Engineer: The target is FlgN protein from an unclassified Treponema.

Target sequence: MNEEFKIILEDENNLLDHITEEQSALRLAVEKKNWNDLMTSISEINLMSDAFKTLDTRREKLQKSINRDELASYSETLLNLRSKLLKCKAENKAFASYVSISRSFIQQVVEKALPQSRNKNYSRTGHIVQPQPQSVVVNQLF

Starting binder sequence: DDDEDERRRRRREEELREIVRELKEYYDKYPNNPDGILMFFALAQRIARFLEILSRAGRSGGSSREDDEELEELRKEMRKRLEMIRRFFGALE

In silico complex, binder last:
């Protein structure tokens, strides 16, 4: 039982390290405008984020069954995991903000380039069909 | 000279509108695809720069040789990025 908890913490730590590495690759892909690498990095981050969510659900359940003295022995490991997770979440949030700004810029450019087009239909479509765009990107990455 | 410059300007504006119309079609169809949005953004950056140069040249009474070279490079880049968009979303069919 305690062995499973230790293994899950190790697996979570390794996943967060790999996610961090891929987030760095994502930044580089944006900077170098390498869109194939960008698509690869987003896919890898999503896959690893899904794996992390599954592990973390199991971690939460096991943690409730661990006595206080034994849980204290994991205190430093849990703090390190929390720190890594917060850094990964901050990076995802920065990327989600970049996507949101990018969407606004695309609309402005299209409207400027085609001022006589049916721009009114954009507004109607945007109000009815869009789920929360930041929620979709951020939740899928974490 | 003047007629050739006007004909070239019209051709550039027509090509730009075709590229933007196609971008709009993909953007309208895939507004929430995060990979798509980043590709659309890269194309939109080139379109915005192209528009900026065209607007500047219009106010100056014509484009310089440096402007013409940059416009041609931007045109090539816009076509390349539009092709990437076509391939990406064509594979999702």
């Amino acid at each position: 039982m305690n062995e499973e908890f230790k293994i899950i913490l190790e697996d979570e730590n390794n996943l967060l390290d790999h996610i961090t590495e891929e987030q760095s690759a994502l930044r580089l892909a944006v900077e170098k405008k390498n869109w194939n690498d960008l698509m690869t990095s987003i896919s890898e981050i999503n896959l690893m984020s899904d794996a992390f969510k599954t592990l973390d659900t199991r971690r939460e359940k096991l943690q409730k069954s661990i006595n206080r003295d034994e849980l204290a022995s994991y205190s430093e490991t849990l703090l390190n995991l929390r720190s890594k997770l917060l850094k990964c979440k901050a990076e995802n949030k920065a990327f989600a903000s970049y996507v949101s700004i990018s969407r606004s810029f695309i609309q402005q450019v299209v409207e400027k380039a085609l001022p006589q087009s049916r721009n009114k239909n954009y507004s109607r479509t945007g109000h009815i069909v869009q789920p929360q765009p930041q929620s979709v990107v951020v939740n899928q990455l974490f | 000279d003047d007629d050739e410059d006007e004909r070239r300007r019209r051709r550039r504006e027509e090509e730009l509108r075709e590229i933007v119309r196609e971008l709009k079609e993909y953007y309208d169809k895939y507004p929430n695809n995060p990979d798509g949005i980043l590709m659309f953004f890269a194309l939109a950056q080139r379109i915005a720069r192209f528009l900026e140069i065209l607007s500047r040249a219009g106010r100056s009474g014509g484009s310089s040789r440096e402007d013409d070279e940059e416009l041609e490079e931007l045109r090539k880049e816009m076509r390349k990025r539009l092709e990437m968009i076509r391939r990406f979303f064509g594979a999702l069919e």

Analyst: All structures and binding changes here are computed, not measured, and each outcome reflects how a structure prediction model scores that variant's interface.

Engineer: How does L23W+L38Y+F88G fare?

Analyst: It ranks worse than the start, and the model cannot place it with confidence. In the starting binder, Leu23 grazes target Val110, Leu38 nestles against the target's Leu38, Phe95 and Tyr98, and Phe88 rests on target Met39. Enlarging the leucines may crowd the interface, while glycine removes a ring and tends to weaken helices. Any of these could be responsible.

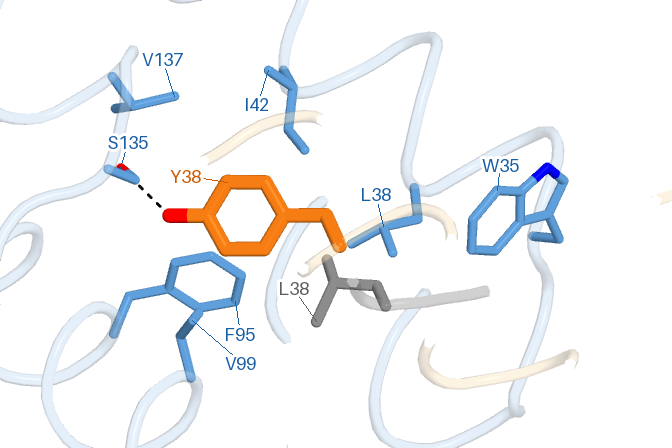
L38Y near target Trp35, Leu38 and Phe95, with the old side chain gray, the new one orange and target residues blue, as in all close-ups. Only one of the repeated predictions is pictured each time, with dashes for its possible hydrogen bonds; the text follows the consensus of the predictions, so the two can differ.

Engineer: What about V20I, in the first helix?

Analyst: The mutant is inferior by the score. Binder Val20 fits against target Val110, Ala113 and Leu114, but with isoleucine no reliable pose emerges. Since the mutation adds only one carbon, I infer that this site has little spare room.

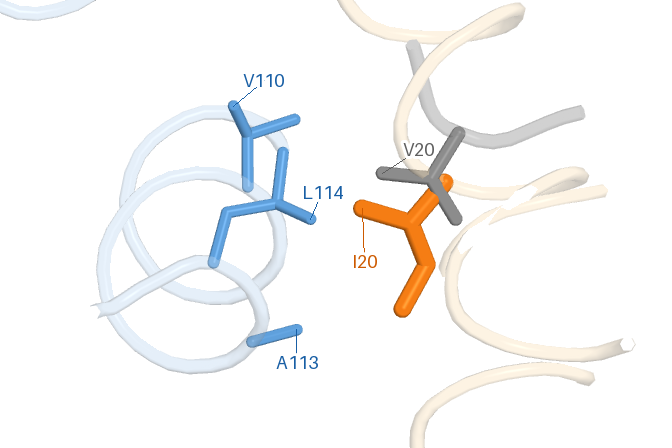
V20I beside target Val110, Ala113 and Leu114.

Engineer: And V20T+Y27F+A42V?

Analyst: That ranks far better and becomes the running best. Binder Thr20, about the size of valine, keeps the same partners. Phe27 lacks tyrosine's hydroxyl but still lies against target Arg103, Ile106 and Gln107. Val42 retains alanine's contact with target Trp35 and also reaches Lys33, while binder Ala48 now meets target Val109. Snugger packing is a plausible reason, though no mutation can take the credit alone.

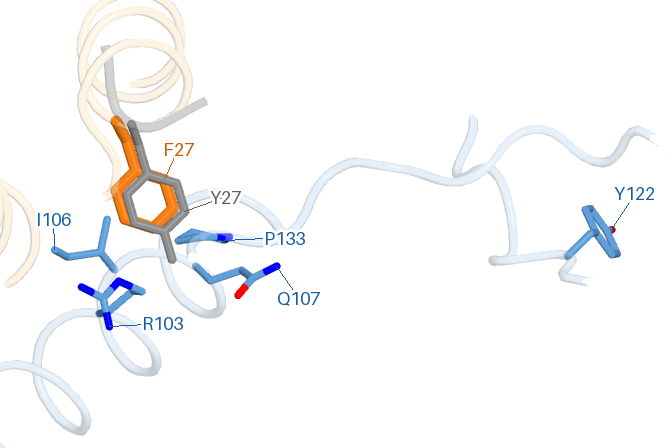
Y27F beside target Arg103, Ile106 and Gln107.

Engineer: Starting from that design, what does L38A+R46Q+F88P do?

Analyst: The modelled interface deteriorates sharply, and the pose becomes uncertain. Binder Leu38 had occupied a hydrophobic patch of target Leu38, Phe95, Tyr98 and Val99, which alanine is probably too short to fill. Proline replaces the ring touching target Met39 and may distort the third helix. Binder Arg46 had only brushed target Lys33.

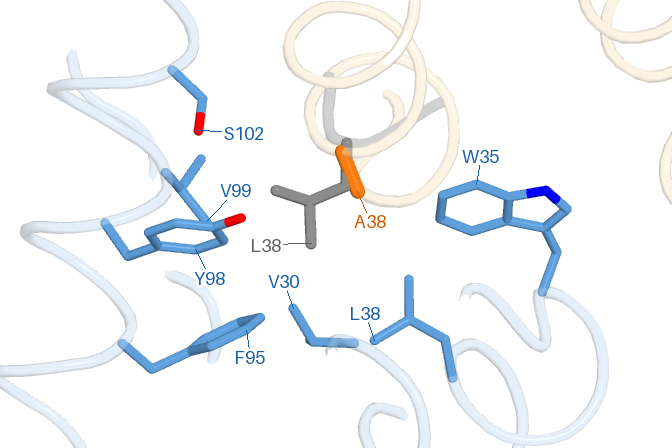
L38A overlaid on the earlier pose, near target Leu38, Phe95 and Tyr98.

Engineer: How does T20M+L38W+F41Y compare?

Analyst: It ranks far worse, with no dependable pose. Every mutation enlarges a binder side chain that was already packed: Thr20 by target Val110, Leu38 by Phe95 and Tyr98, and Phe41 by Ser102, Phe105 and Ile106. Crowding seems likely, but I cannot say where.

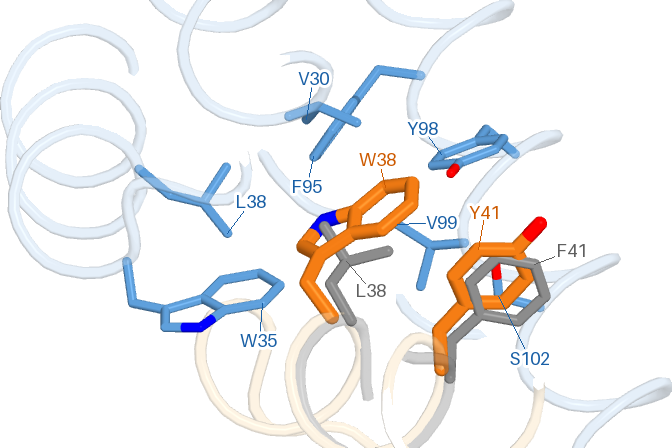
L38W+F41Y overlaid on the earlier pose, near target Phe95, Tyr98 and Ser102.

Engineer: What happens with P31G, in the loop after the first helix?

Analyst: It is predicted to be neutral and is not kept. Binder Pro31 hydrogen-bonds to target Arg103 through its backbone, and glycine does likewise, which may be why the ring is dispensable. Elsewhere, binder Leu38 trades target Phe95 for Lys33, and binder Phe41 loses target Ile106.

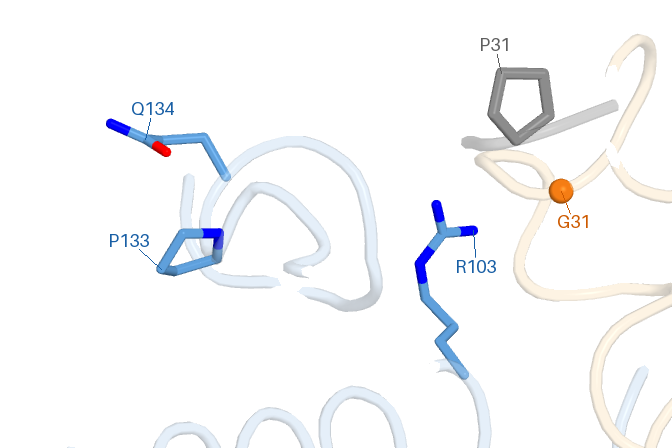
P31G beside target Arg103, Pro133 and Gln134.

Engineer: What is the outcome for T20I+F27I+F40H?

Analyst: It is computed to be strongly unfavorable, and its placement is unreliable. Binder Phe27 and Phe40 both pressed on target Ile106. Isoleucine gives up one flat ring and histidine makes the other polar, probably leaving that residue poorly covered. Isoleucine at binder position 20 already ranked worse on its own, so it may contribute too.

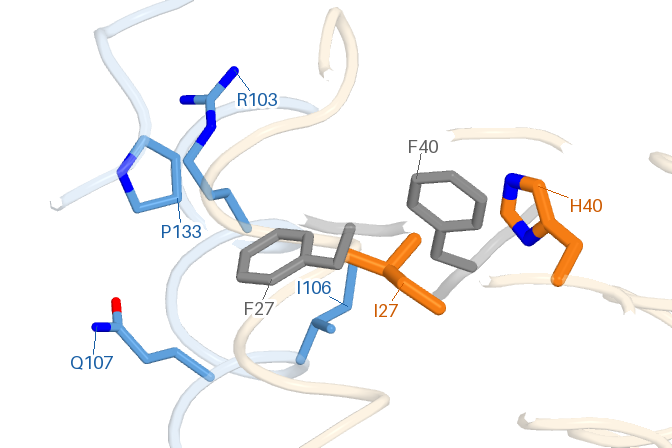
F27I+F40H overlaid on the earlier pose, near target Arg103, Ile106 and Gln107.

Engineer: And T20Y+K24Q+P31L?

Analyst: By the score it is far inferior, and the model settles on no convincing pose. Binder Thr20 and Lys24 both touched target Val110, and Pro31 held the backbone bond to Arg103. A tyrosine ring at the apparently tight position 20 is my main suspect, although the other mutations are not cleared.

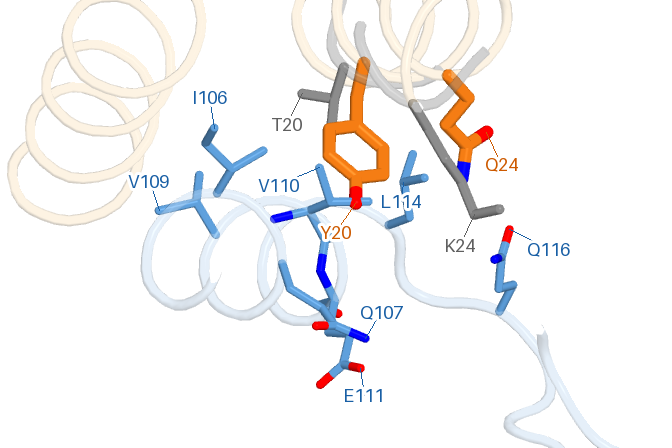
T20Y+K24Q overlaid on the earlier pose, near target Val110, Glu111 and Leu114.

Engineer: What does I47T do in the second helix?

Analyst: It ranks worse. Binder Ile47 leans on target Val109, and threonine still touches it. The difference presumably lies in the quality of that contact, since a smaller side chain with a hydroxyl offers less nonpolar surface to the valine.

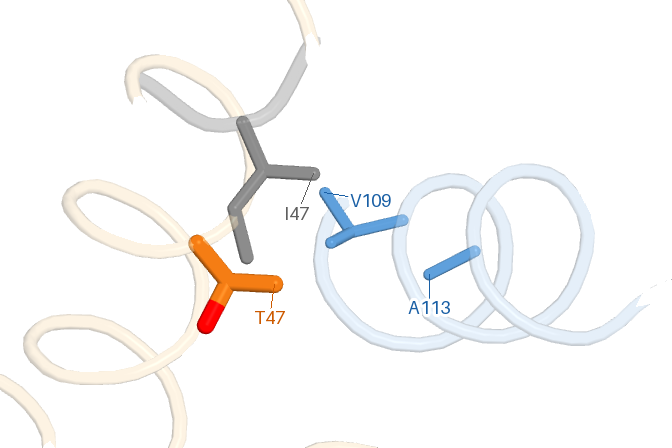
I47T beside target Val109 and Ala113.

Engineer: How about M39E?

Analyst: The prediction is strongly deleterious. Binder Met39 lies against target Trp35 in the running best, whereas the glutamate mutant has no trustworthy pose. Methionine's flexible, nonpolar chain suits an aromatic ring, and a carboxylate there would probably lose water without gaining a good partner.

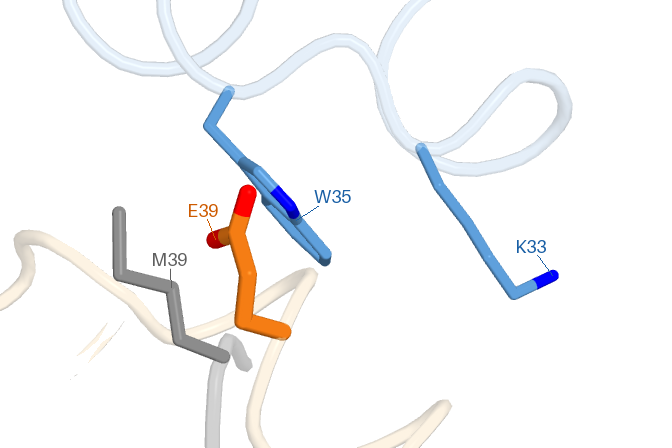
M39E overlaid on the earlier pose, near target Lys33 and Trp35.

Engineer: What comes of A48W?

Analyst: It ranks far worse, and the model is unsure where the binder sits. Binder Ala48 was touching target Val109 with just a methyl group. That suggests the helices approach too closely here to admit tryptophan.

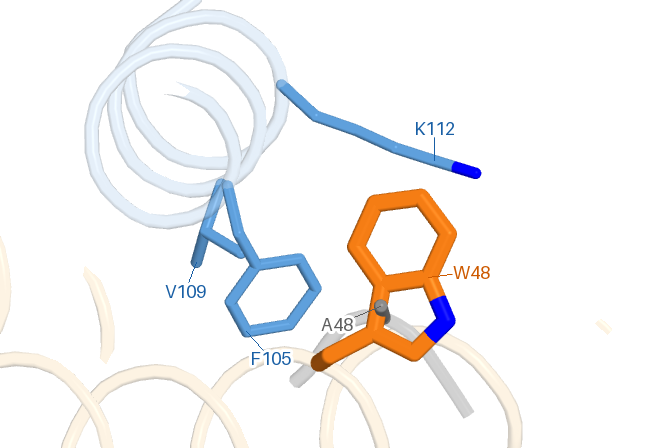
A48W beside target Phe105, Val109 and Lys112.

Engineer: And R17H, in the first helix?

Analyst: The score is essentially unchanged, so the running best stands. Binder Arg17 rests on target Leu114, while histidine meets the neighboring Pro115, and binder Leu23 picks up target Val110. This end of the interface appears to tolerate an exchange of contacts.

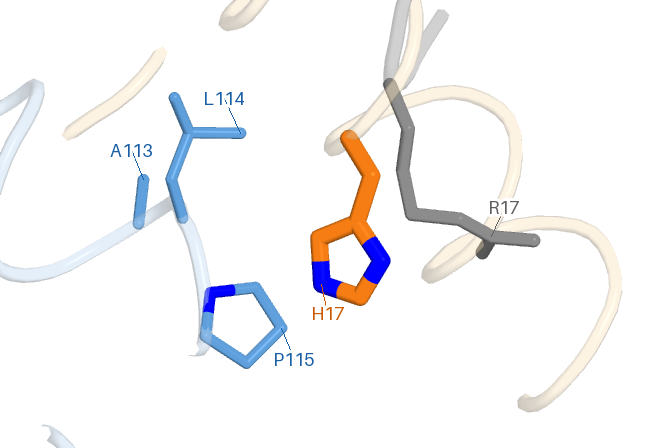
R17H beside target Ala113, Leu114 and Pro115.

Engineer: Where does K24E+F27I+L38R land?

Analyst: It is far inferior by the score and lacks a credible pose. The binder reverses a charge next to target Val110, loses the ring against Arg103, Ile106 and Gln107, and puts arginine into the hydrophobic patch around Phe95. Burying that charge looks costly, but its effect is not isolated.

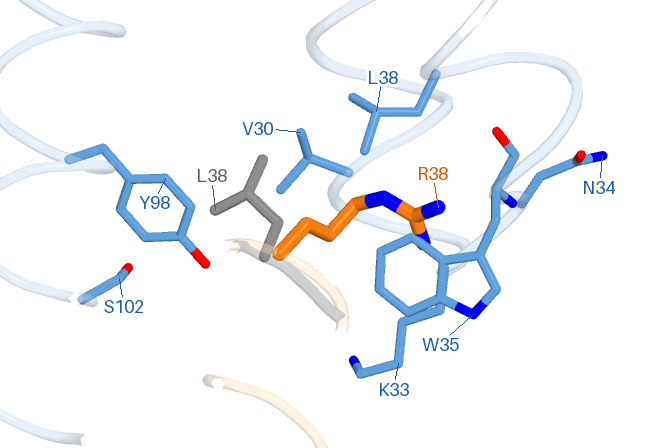
L38R overlaid on the earlier pose, near target Trp35, Leu38 and Tyr98.

Engineer: What about F27D+N32E+V42S?

Analyst: The modelled interface deteriorates badly, leaving the pose in doubt. Binder Phe27 had covered target Ile106, and Val42 had packed against Lys33 and Trp35. Small polar replacements probably sacrifice that packing, even with target Arg103 available near the aspartate. Binder Asn32 had only skimmed target Ser135.

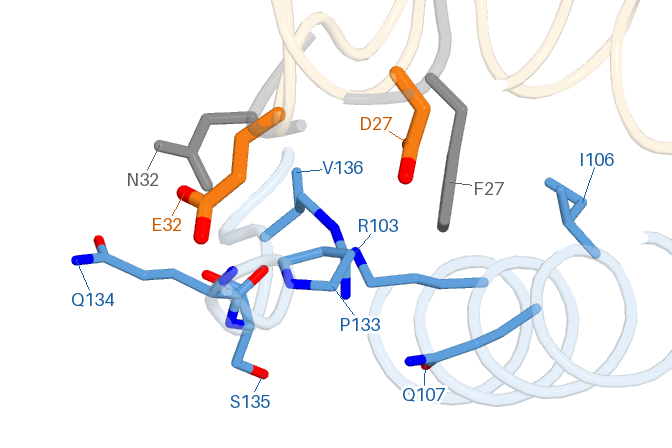
F27D+N32E overlaid on the earlier pose, near target Arg103, Ile106 and Ser135.

Engineer: How does F41K fare?

Analyst: It is computed to be strongly favorable and becomes the running best. Like the phenylalanine before it, binder Lys41 packs against target Ser102, Phe105 and Ile106, but it also hydrogen-bonds to Tyr98. Its hydrocarbon stem apparently stands in for the ring while its amine reaches a polar partner. Further contacts appear as well: binder Pro34 with target Val99, Asp35 with target Leu38, and Phe88 with target Trp35.

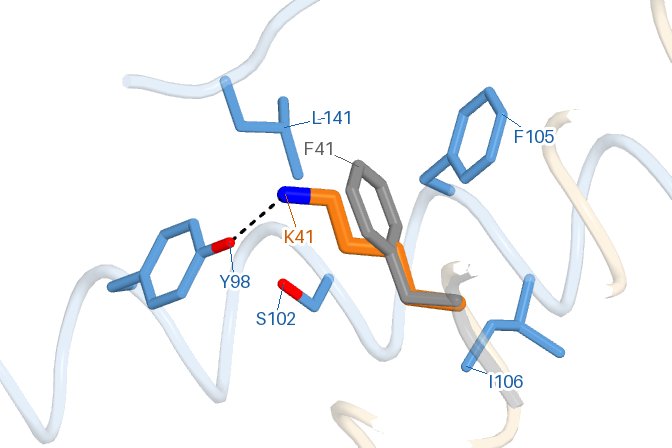
F41K with the old binder overlaid on the new pose, near target Tyr98, Ser102, Phe105 and Ile106.

Engineer: With Lys41 in place, what does M39G do?

Analyst: It ranks far worse. Where binder Met39 packed against target Trp35, glycine scarcely reaches it. Binder Val42 also loses Trp35, and binder Leu38 loses target Val99. Together with the glutamate result, this suggests that the site needs nonpolar bulk, though glycine may also loosen the helix.

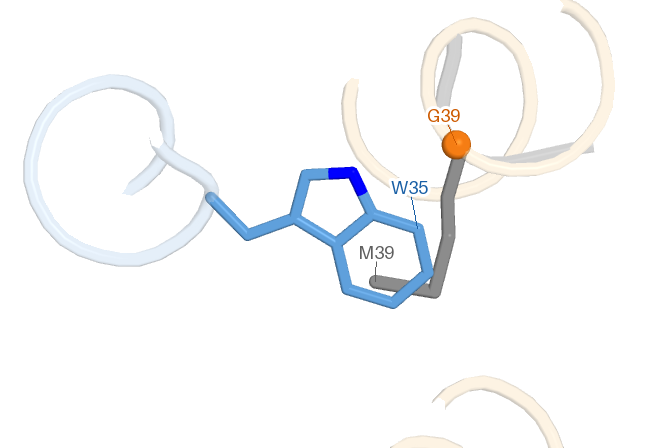
M39G with the old binder overlaid on the new pose, beside target Trp35.

Engineer: And D35K+K41W+L51M?

Analyst: That is predicted to be strongly deleterious. Binder Lys35 leaves aspartate's partner, target Leu38, for Met39 and Ile42, and hydrogen-bonds to Ser43. Trp41 keeps lysine's packing and adds target Lys33, but gives up the bond to Tyr98. Met51 touches target Lys112 and Ala113 as leucine did.

Binder Met84 gains target Trp35, yet binder Pro34, Ile37 and Leu38 lose target Val99, Ser102 and Phe95, respectively. The new contacts seem not to repay these losses, though the blame cannot be divided among the mutations.

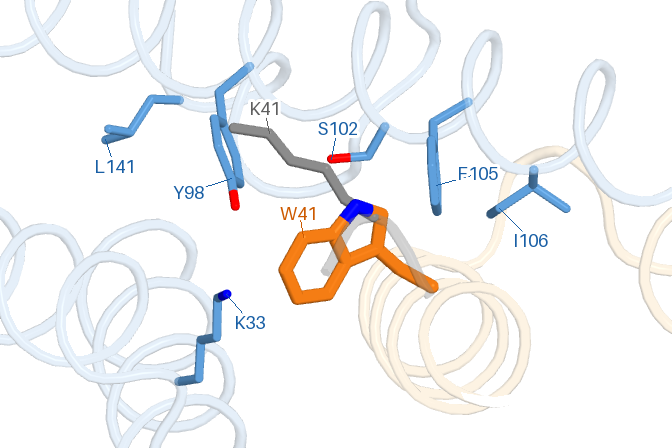
K41W beside target Lys33, Tyr98, Ser102 and Phe105.

Engineer: What happens with D35V?

Analyst: The modelled interface improves greatly, making this the running best. Binder Asp35 had held a charge against target Leu38. Valine keeps that contact and extends to target Trp35 and Met39, so a nonpolar side chain probably suits this hydrophobic surface better. Binder Ile37 also gains target Ile106, while binder Leu38 loses target Val99.

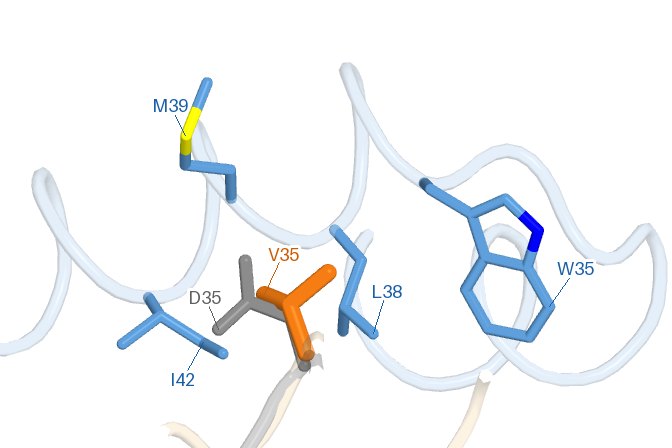
D35V with the old binder overlaid on the new pose, near target Trp35, Leu38 and Met39.

Engineer: What about N32E, in the loop?

Analyst: It ranks about the same and is not carried forward. Binder Asn32 lightly brushes target Gln132, Gln134, Ser135 and Val136, and glutamate settles against Ser135. This contact between loops seems to matter little.

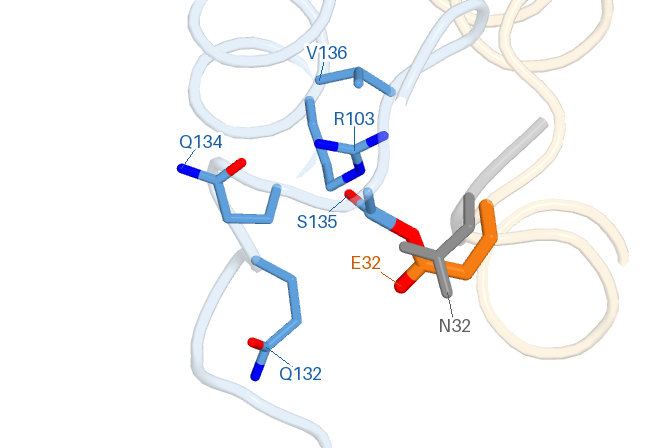
N32E beside target Gln132, Gln134, Ser135 and Val136.

Engineer: Which design is best overall?

Analyst: The one carrying V20T+Y27F+D35V+F41K+A42V. It ranks far better than the start, and its interface is predicted with confidence.

Final binder sequence: DDDEDERRRRRREEELREITRELKEYFDKYPNNPVGILMFKVLAQRIARFLEILSRAGRSGGSSREDDEELEELRKEMRKRLEMIRRFFGALE

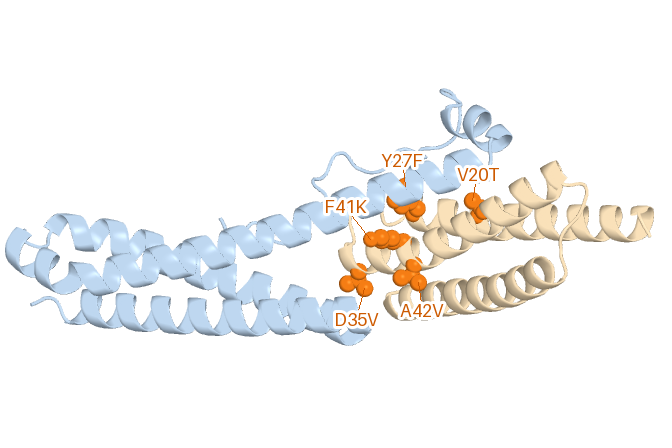
The whole final complex, with the target pale blue, the binder pale orange and side chains that differ from the start as orange spheres.

Engineer: What does this target want from a binder?

Analyst: The predictions favor moderately sized nonpolar side chains along the binder's second helix. Val35, Leu38, Met39 and Val42 surround target Trp35, with binder Leu38 also reaching Phe95 and Tyr98. Binder Ile37 and Phe40 cover target Ile106, while Ile47 and the small Ala48 meet target Val109. At binder position 41 the model prefers lysine, which can both pack and hydrogen-bond to target Tyr98.

On the binder's first helix, the predictions favor a compact residue such as threonine at position 20, facing target Val110, Ala113 and Leu114, and a ring at 27, against Arg103 and Ile106. Binder positions 17, 31 and 32 tolerate at least some substitution.

The clearest things to avoid, by the score, are extra bulk at binder positions 20 and 48, an acid at 35 or 39, glycine at 39, and a smaller polar residue at 47. Replacing binder Phe27 or Leu38 also looks risky, though that evidence comes only from combined mutations.